User: The target is a DUF4178 domain-containing protein from an unclassified Exiguobacterium, possibly just one domain of it: MLTYRPSAGPCLEPQPLLNATLKLIPRDGYVTEMTIRFFEDGTVSRTTAFRHAESRDPWTLPKTKHERFDSEEGMILYQRLLSLNTPTWKKYYRHYDQIMDGTEWNLTIENQQGGRCEYGGDMIFPPEWNETRTLFGLEPLPSNYEYILSD

The starting design is a 73-residue minibinder: MLTKREFSEAVYEAVTASRSSAELHRSFRALVARISPSDAQEFLDHFAKQLKDELGVTDADIARMNAIIRAAA

Structure prediction before any mutation:
Amino acid sequence: MLTYRPSAGPCLEPQPLLNATLKLIPRDGYVTEMTIRFFEDGTVSRTTAFRHAESRDPWTLPKTKHERFDSEEGMILYQRLLSLNTPTWKKYYRHYDQIMDGTEWNLTIENQQGGRCEYGGDMIFPPEWNETRTLFGLEPLPSNYEYILSD
Amino acid sequence: MLTKREFSEAVYEAVTASRSSAELHRSFRALVARISPSDAQEFLDHFAKQLKDELGVTDADIARMNAIIRAAA
């Protein structure tokens, strides 16, 4: 039986059906929305949706990639989420004097008990950004890539 | 009554959040009760392939969803 030890934040309390959603919001295109769902049986799903911000279609079913992970892989994904240390993150990462043209991001973690934590930024990222990217199925940024990280 | 947009958003959530076919079918039945049967059928006719190709819904699931719509008509 998978046993979860309590963590520091209310959104990470040891409850089934923990969800984590990362949104990447470029100024000129489709929003990428990635959701990881942790189920009580230990399995996990990860869904990537590509939403057009201005669609007028009466039906809304985004183009989607949907992955399922067994309980062994799910436990690894869960431990990686915990290792991000999100309770230590700032709520919002930005340079207040330089934000004009960039990608906004938003990370929401919530559980079925009503616990919810929200983090975001604009072209400025927490130190754990590459770990966050790969958790949600994105490639890490190159090690010699110039990007803005914050403490 | 749900709008088409609300129905499609809810079906997307039901499909992505369900662990099993039984959960999906139960959720879908609840949603079909809140929209016209013709709109529910239009949705399924239009998106059955996408649900199967992108979201892991099976042929058996589609057949059951069609039966749920017919029972609501």

Where do they meet?

Model: Binder helices 1 and 3 and a binder loop face two target features: a loop carrying Asp57, Pro58, Trp59 and Leu61, and strands carrying Arg37, Phe39, Thr64, His66 and Arg68. All structures and effects here are computed predictions and may not reflect real binding.

User: Does the binder bind better with Glu42 to Phe and Phe43 to Met?

Model: No, it is predicted to bind far worse. Both helix 3 residues originally touch the target's Trp59, and Glu42 hydrogen-bonds to it. The variant has no reliable placement. Losing that bond or the neighbouring aromatic contact could be responsible, and the starting design remains the running best.

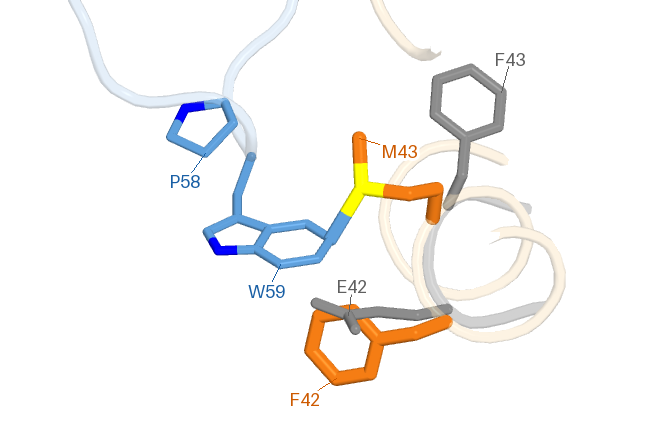
Glu42 to Phe and Phe43 to Met by target Pro58 and Trp59, with old side chains gray, new ones orange and target residues blue. Only one of the repeated predictions is pictured each time, with dashes for its possible hydrogen bonds; the description keeps to bonds found in a majority of the models.

User: Is binding tighter or looser with Glu42 to Ser and Glu54 to Ala?

Model: Much looser, by prediction. Glu54, also in helix 3, lies against the target's Lys63 and hydrogen-bonds to the backbone of its Thr64. The shorter replacements may not reach the glutamates' partners, but with no dependable pose, neither edit can be singled out.

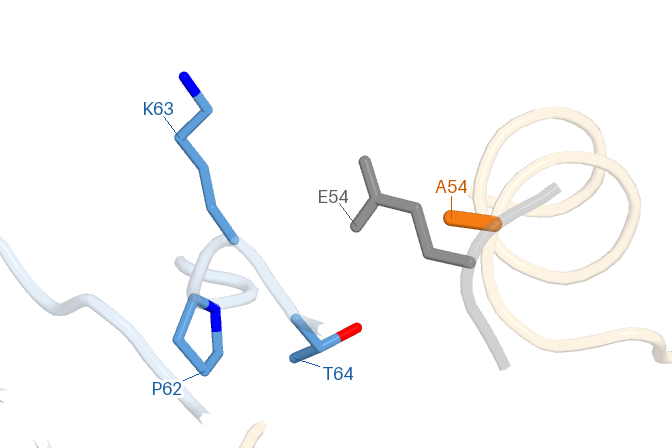
Glu54 to Ala beside target Pro62, Lys63 and Thr64.

User: What's the binding outcome of Arg19 to Ala?

Model: A predicted improvement, making this the running best. This binder loop residue gives up salt bridges to the target's Glu40 and Asp41, stays against Phe39, and gains a backbone hydrogen bond to Arg68. Binder Glu54 also forms a backbone bond with the target's His66. Better backbone seating may outweigh the lost charge pairs.

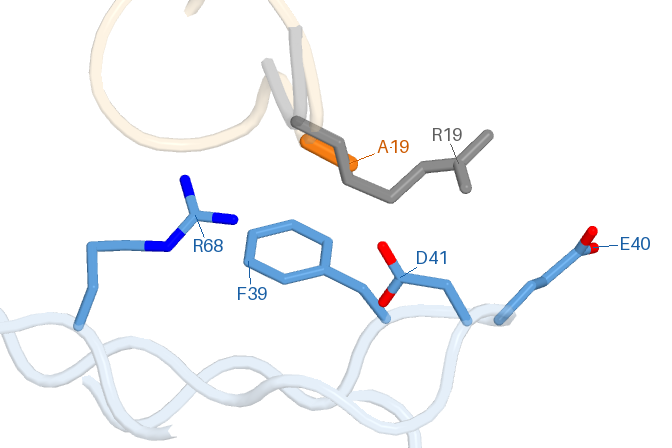
Arg19 to Ala among target Phe39, Glu40, Asp41 and Arg68.

User: Will the target be bound less tightly after Tyr12 to Trp and Ala17 to Ser?

Model: Yes, far less tightly in the prediction. In helix 1, Tyr12 rests against the target's Leu61, Pro62 and Thr64, and Ala17 against its Arg37. The variant finds no convincing pose, and either the larger ring or the added hydroxyl could be the cause.

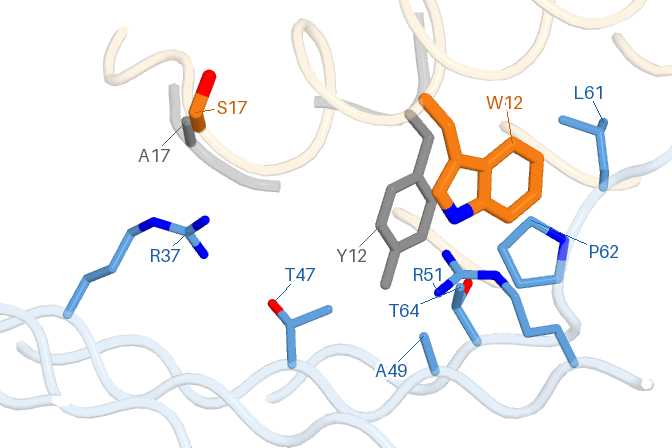
Tyr12 to Trp and Ala17 to Ser near target Arg37, Leu61, Pro62 and Thr64.

User: Is binding gained or reduced with Arg5 to Met?

Model: Sharply reduced, as modelled. Arg5, in helix 1, hydrogen-bonds to the backbone of the target's Asp57 and Pro58 and touches Thr60. Methionine only grazes Asp57 and Pro58, while Thr60 trades binder Ser8 for Phe47 as a neighbour. An uncharged, greasy side chain seems poorly suited to this polar stretch.

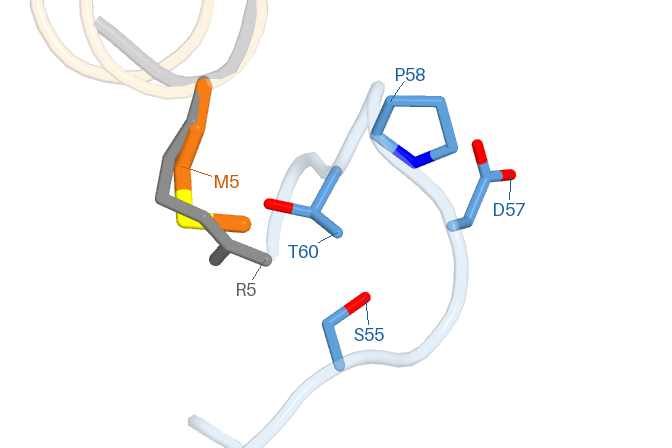
Arg5 to Met near target Ser55, Asp57, Pro58 and Thr60.

User: Does it bind better with Tyr12 to Trp and Val15 to Ile?

Model: No, the prediction is far worse, with no settled pose. Val15, in helix 1, has no steady target contact to lose, so suspicion falls on replacing Tyr12, though this pair cannot prove it.

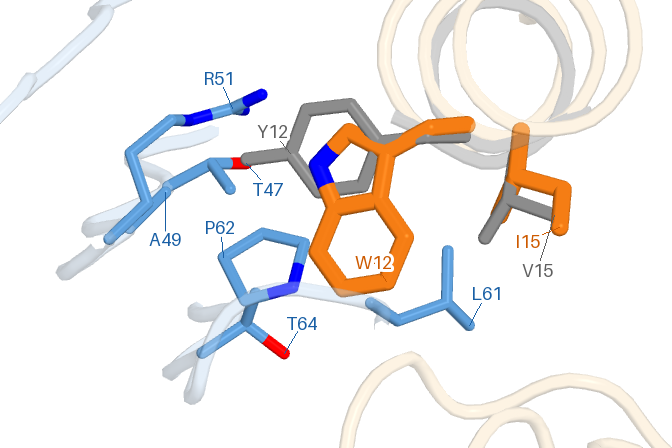
Tyr12 to Trp and Val15 to Ile, with target Leu61, Pro62 and Thr64.

User: Is binding tighter or looser with Tyr12 to Trp alone?

Model: It is predicted to be far looser. This edit is enough to leave the binder without a reliable placement, so it could account for both earlier pairs containing it. The larger indole probably cannot fit where tyrosine meets the target's Leu61, Pro62 and Thr64.

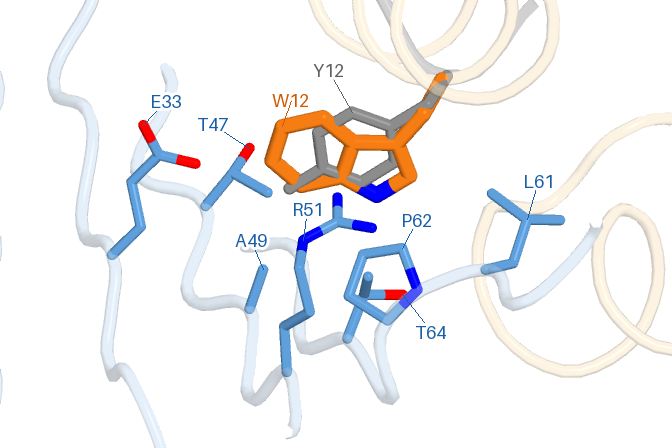
Tyr12 to Trp near target Thr47, Leu61, Pro62 and Thr64.

User: What's the outcome of Ala19 to Arg with Phe47 to Leu?

Model: An improvement in predicted binding, and both edits carry forward. Arg19 regains the salt bridge to the target's Asp41 but loses the backbone bond to Arg68. Leu47, in helix 3, keeps phenylalanine's contacts with the target's Trp59 and Leu61. Binder Tyr12 gains a hydrogen bond to Thr64, His46 meets Trp59, and Ser8 shifts its bond from Thr60 to Pro58, as Arg5 loses its own to Pro58.

With Arg19 restored, only Leu47 distinguishes this design from the start, so it explains the gain over that design. Its smaller size may let the target loop settle more comfortably.

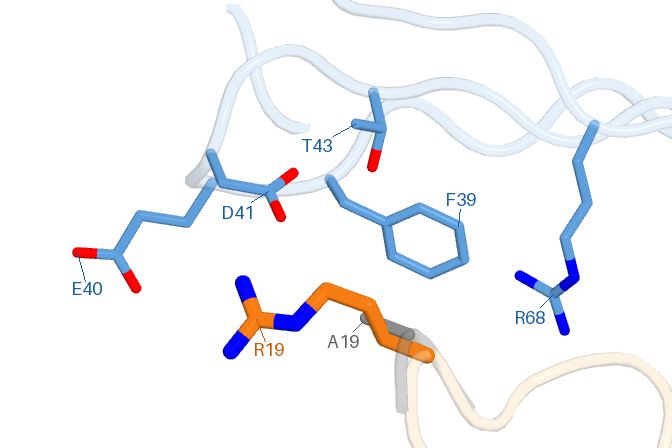
Ala19 to Arg near target Phe39, Glu40, Asp41 and Arg68.

User: Will the target be bound less tightly after Leu55 to Phe?

Model: Yes, much less tightly, the model predicts. Leu55, in helix 3, touches the target's Thr64 and His66, whereas phenylalanine keeps only Thr64. Binder Gln50 and Leu51 gain contact with Leu61, but Tyr12 loses both Leu61 and its bond to Thr64, and Ser8 leaves Trp59. The rigid ring appears to disturb the fit well beyond its own position.

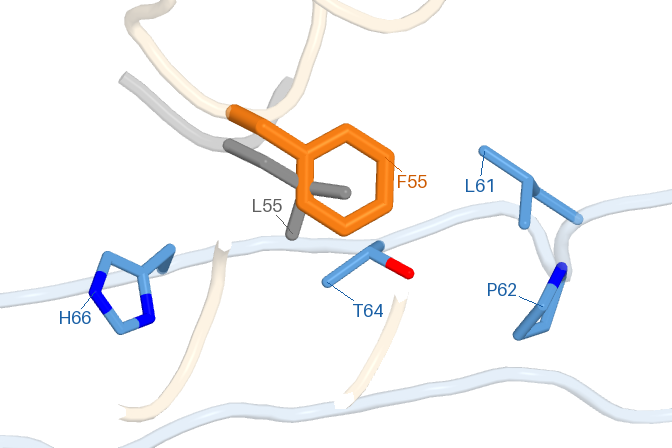
Leu55 to Phe near target Leu61, Pro62, Thr64 and His66.

User: Is binding gained or reduced with Ala17 to Leu and Glu42 to Lys?

Model: Predicted binding is greatly reduced, and no trustworthy pose emerges. Leucine adds bulk where alanine meets the target's Arg37, and lysine cannot accept a hydrogen bond from Trp59 as glutamate can. Either could be responsible.

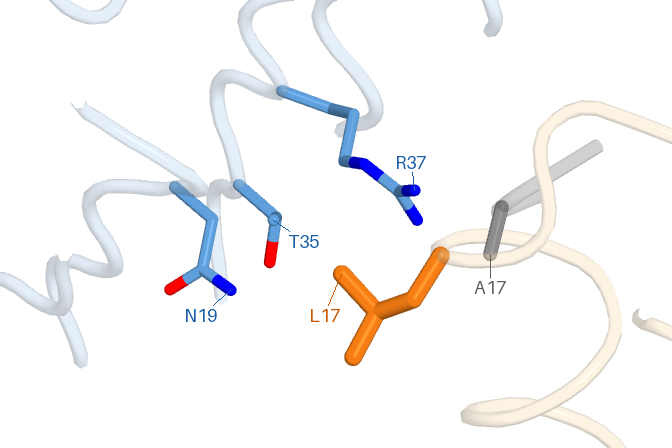
Ala17 to Leu near target Asn19, Thr35 and Arg37.

User: Does it bind better with Leu55 to Pro?

Model: No, it is expected to bind far worse, and its placement is uncertain. Proline lacks a backbone NH and tends to break helices, so it may distort the part of helix 3 facing the target's Thr64 and His66.

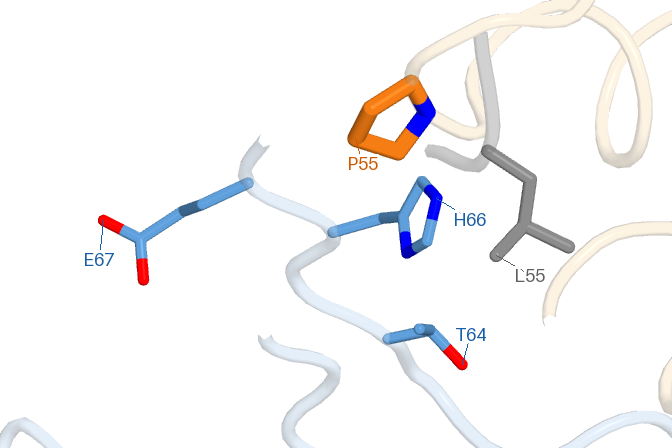
Leu55 to Pro, laid onto the earlier design's pose, beside target Thr64, His66 and Glu67.

User: Is binding tighter or looser with Tyr12 to Leu and Ala17 to Leu?

Model: Far looser in the model, with no clear pose. Leu12 lacks the ring that meets the target's Leu61 and Pro62 and the hydroxyl that can bond to Thr64. Leu17 may also crowd Arg37, so the blame cannot be divided.

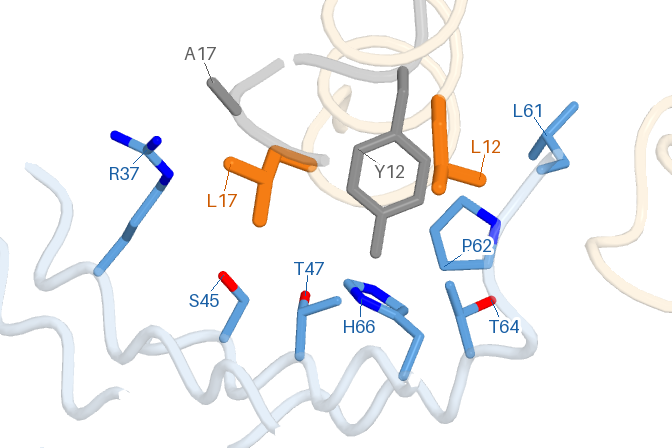
Tyr12 to Leu and Ala17 to Leu near target Arg37, Leu61, Pro62 and Thr64.

User: What's the outcome of Arg5 to Lys with Glu13 to Asp?

Model: No meaningful shift is predicted, so the running best stays. Lys5 replaces arginine's current bond to the backbone of target Ser55 with a salt bridge to the target's Glu54. In helix 1, the shorter Asp13 loses the salt bridge to target Arg37, and Ala17 loses that contact too. The binder's own Glu54 regains its backbone bond to His66. Gains and losses may cancel.

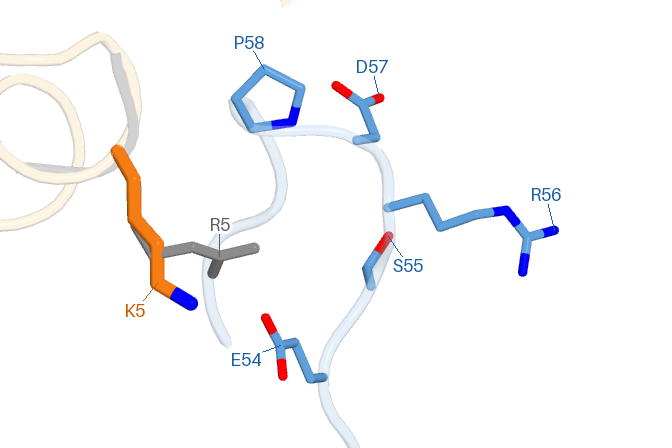
Arg5 to Lys near target Glu54, Ser55 and Asp57.

User: Will the target be bound less tightly after Arg5 to Glu and Glu54 to Gln?

Model: Yes, less tightly, according to the prediction. Binder Gln54 keeps glutamate's contacts with the target's Lys63 and Thr64, though without the charge. Glu5 loses the bond to target Ser55 and simply touches Pro58. Placing an acid near an acidic target loop is a plausible cause, but it is not isolated.

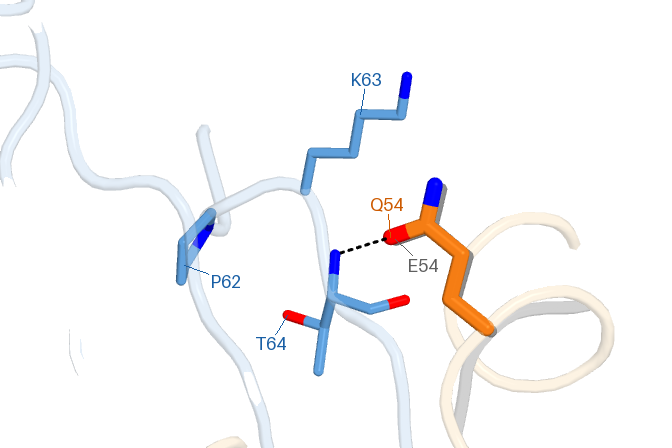
Glu54 to Gln beside target Pro62, Lys63 and Thr64.

User: Is binding gained or reduced with Glu42 to Asp and Glu54 to Lys?

Model: Heavily reduced in the prediction, without a credible pose. Asp42 keeps the charge but may be too short to bond with the target's Trp59, while Lys54 brings a positive charge beside its Lys63. Their effects cannot be separated.

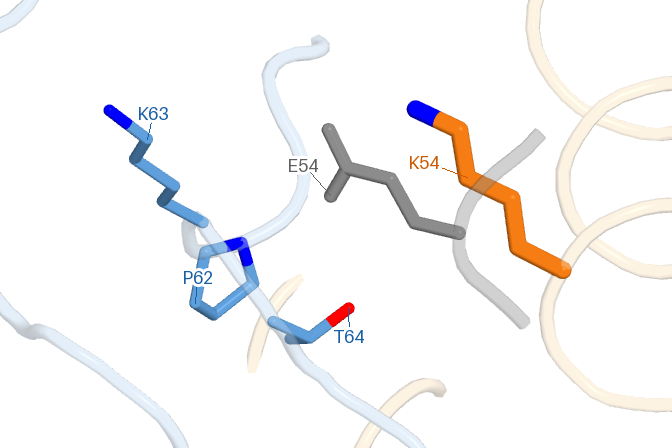
Glu54 to Lys beside target Pro62, Lys63 and Thr64.

User: Does it bind better with Arg5 to Gln and Val15 to Ala?

Model: No, far worse as computed, with no stable placement. Gln5 removes the positive charge from the residue bonding to target Ser55. Val15 only brushes the target's Arg68, but shrinking it might loosen the binder's own fold, so either edit may matter.

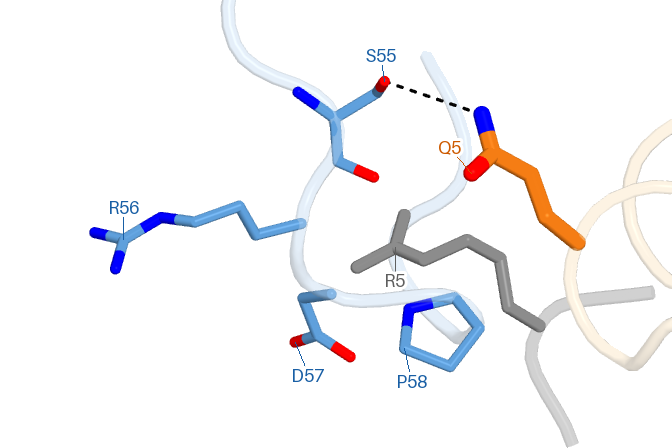
Arg5 to Gln near target Ser55, Arg56, Asp57 and Pro58.

User: Is binding tighter or looser with His46 to Arg?

Model: Neither; it is predicted to bind about as well, and the edit is not kept. Arg46, in helix 3, retains histidine's contact with the target's Trp59 and adds a salt bridge to Asp57. That bridge brings no clear benefit, perhaps because water competes for both charges.

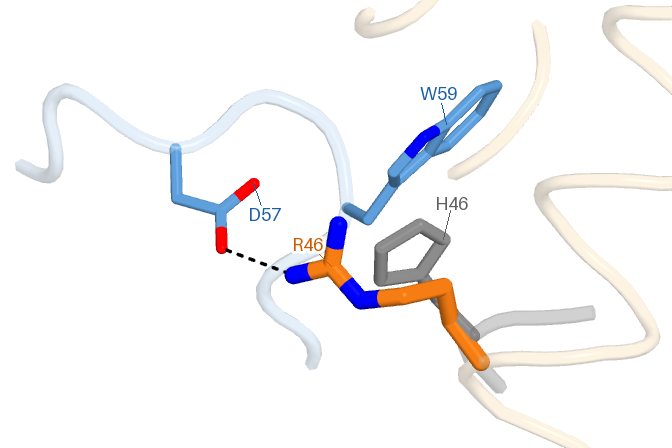
His46 to Arg beside target Asp57 and Trp59.

User: What's the outcome of Ser20 to Asn with His46 to Arg?

Model: A predicted improvement, and this becomes the running best. Arg46 makes the same contacts as it does alone, so the difference comes with Asn20, possibly in combination with it. Neither serine nor asparagine at this loop position steadily touches the target. However, binder Arg19 and Glu54 gain backbone bonds to the target's Arg68 and His66 respectively, suggesting an indirect effect through loop shape.

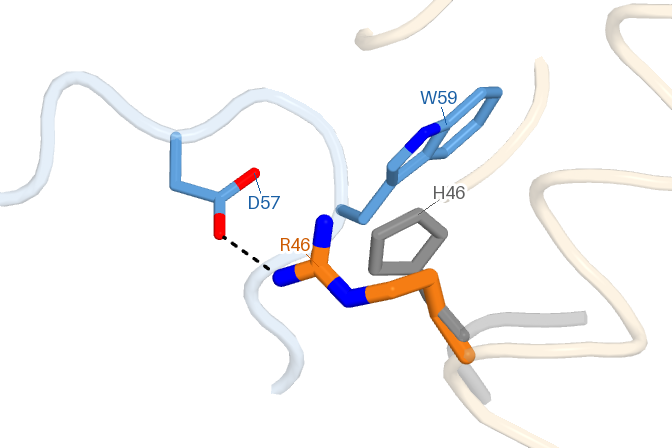
His46 to Arg with target Asp57 and Trp59.

User: Will the target be bound less tightly after Ala17 to Asp?

Model: Yes, the prediction is for weaker binding. Asp17 turns alanine's simple contact with the target's Arg37 into a salt bridge, but binder Glu13 loses its own bridge to that arginine. The two acids seem to compete for one partner.

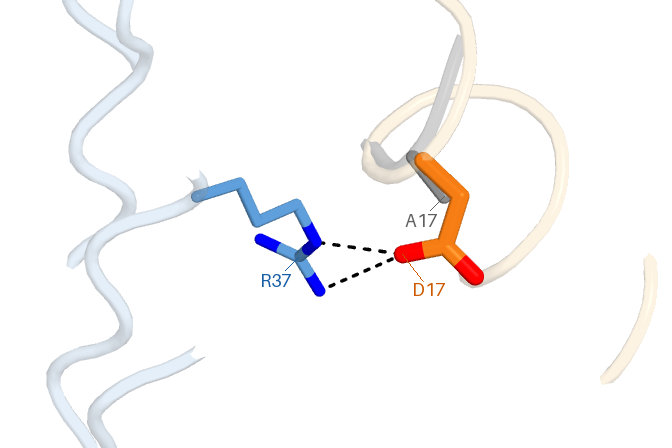
Ala17 to Asp beside target Arg37.

User: Which design is best overall?

Model: The one carrying Ser20 to Asn, His46 to Arg and Phe47 to Leu. It has a confidently modelled interface and is predicted to bind far better than the start. Its sequence is: MLTKREFSEAVYEAVTASRNSAELHRSFRALVARISPSDAQEFLDRLAKQLKDELGVTDADIARMNAIIRAAA

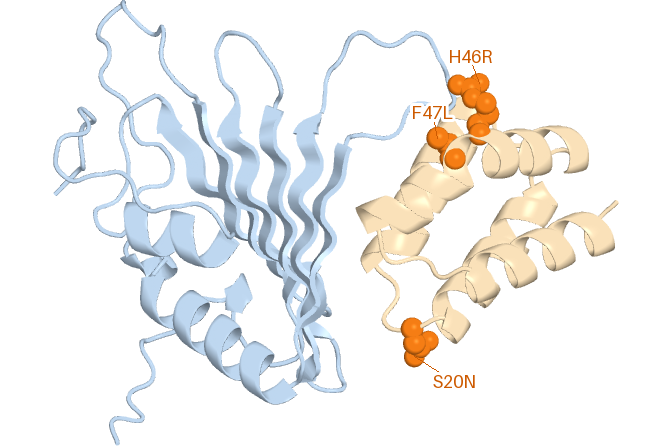
The whole final complex, with the target pale blue, the binder pale orange and side chains that differ from the start as orange spheres.

User: What does this target want from a binder?

Model: The predictions favor enclosing the target's Trp59 with binder Lys4, Phe7, Ser8, Glu42, Phe43, Arg46 and Leu47, with leucine preferred to phenylalanine at 47. They favor Tyr12 against the target's Leu61, Pro62 and Thr64, Leu55 against Thr64 and His66, and a positive side chain at binder position 5. Along the strands, they favor a small Ala17 beside target Arg37, and backbone bonds from binder positions 19 and 54 to Arg68 and His66, apparently helped by Asn20.

They argue against tryptophan at 12, phenylalanine or proline at 55, methionine at 5 and aspartate at 17. Glu42 and Glu54 look worth keeping, though they are only ever changed in pairs of edits. An extra salt bridge is not enough by itself: fit and backbone hydrogen bonding appear to matter more.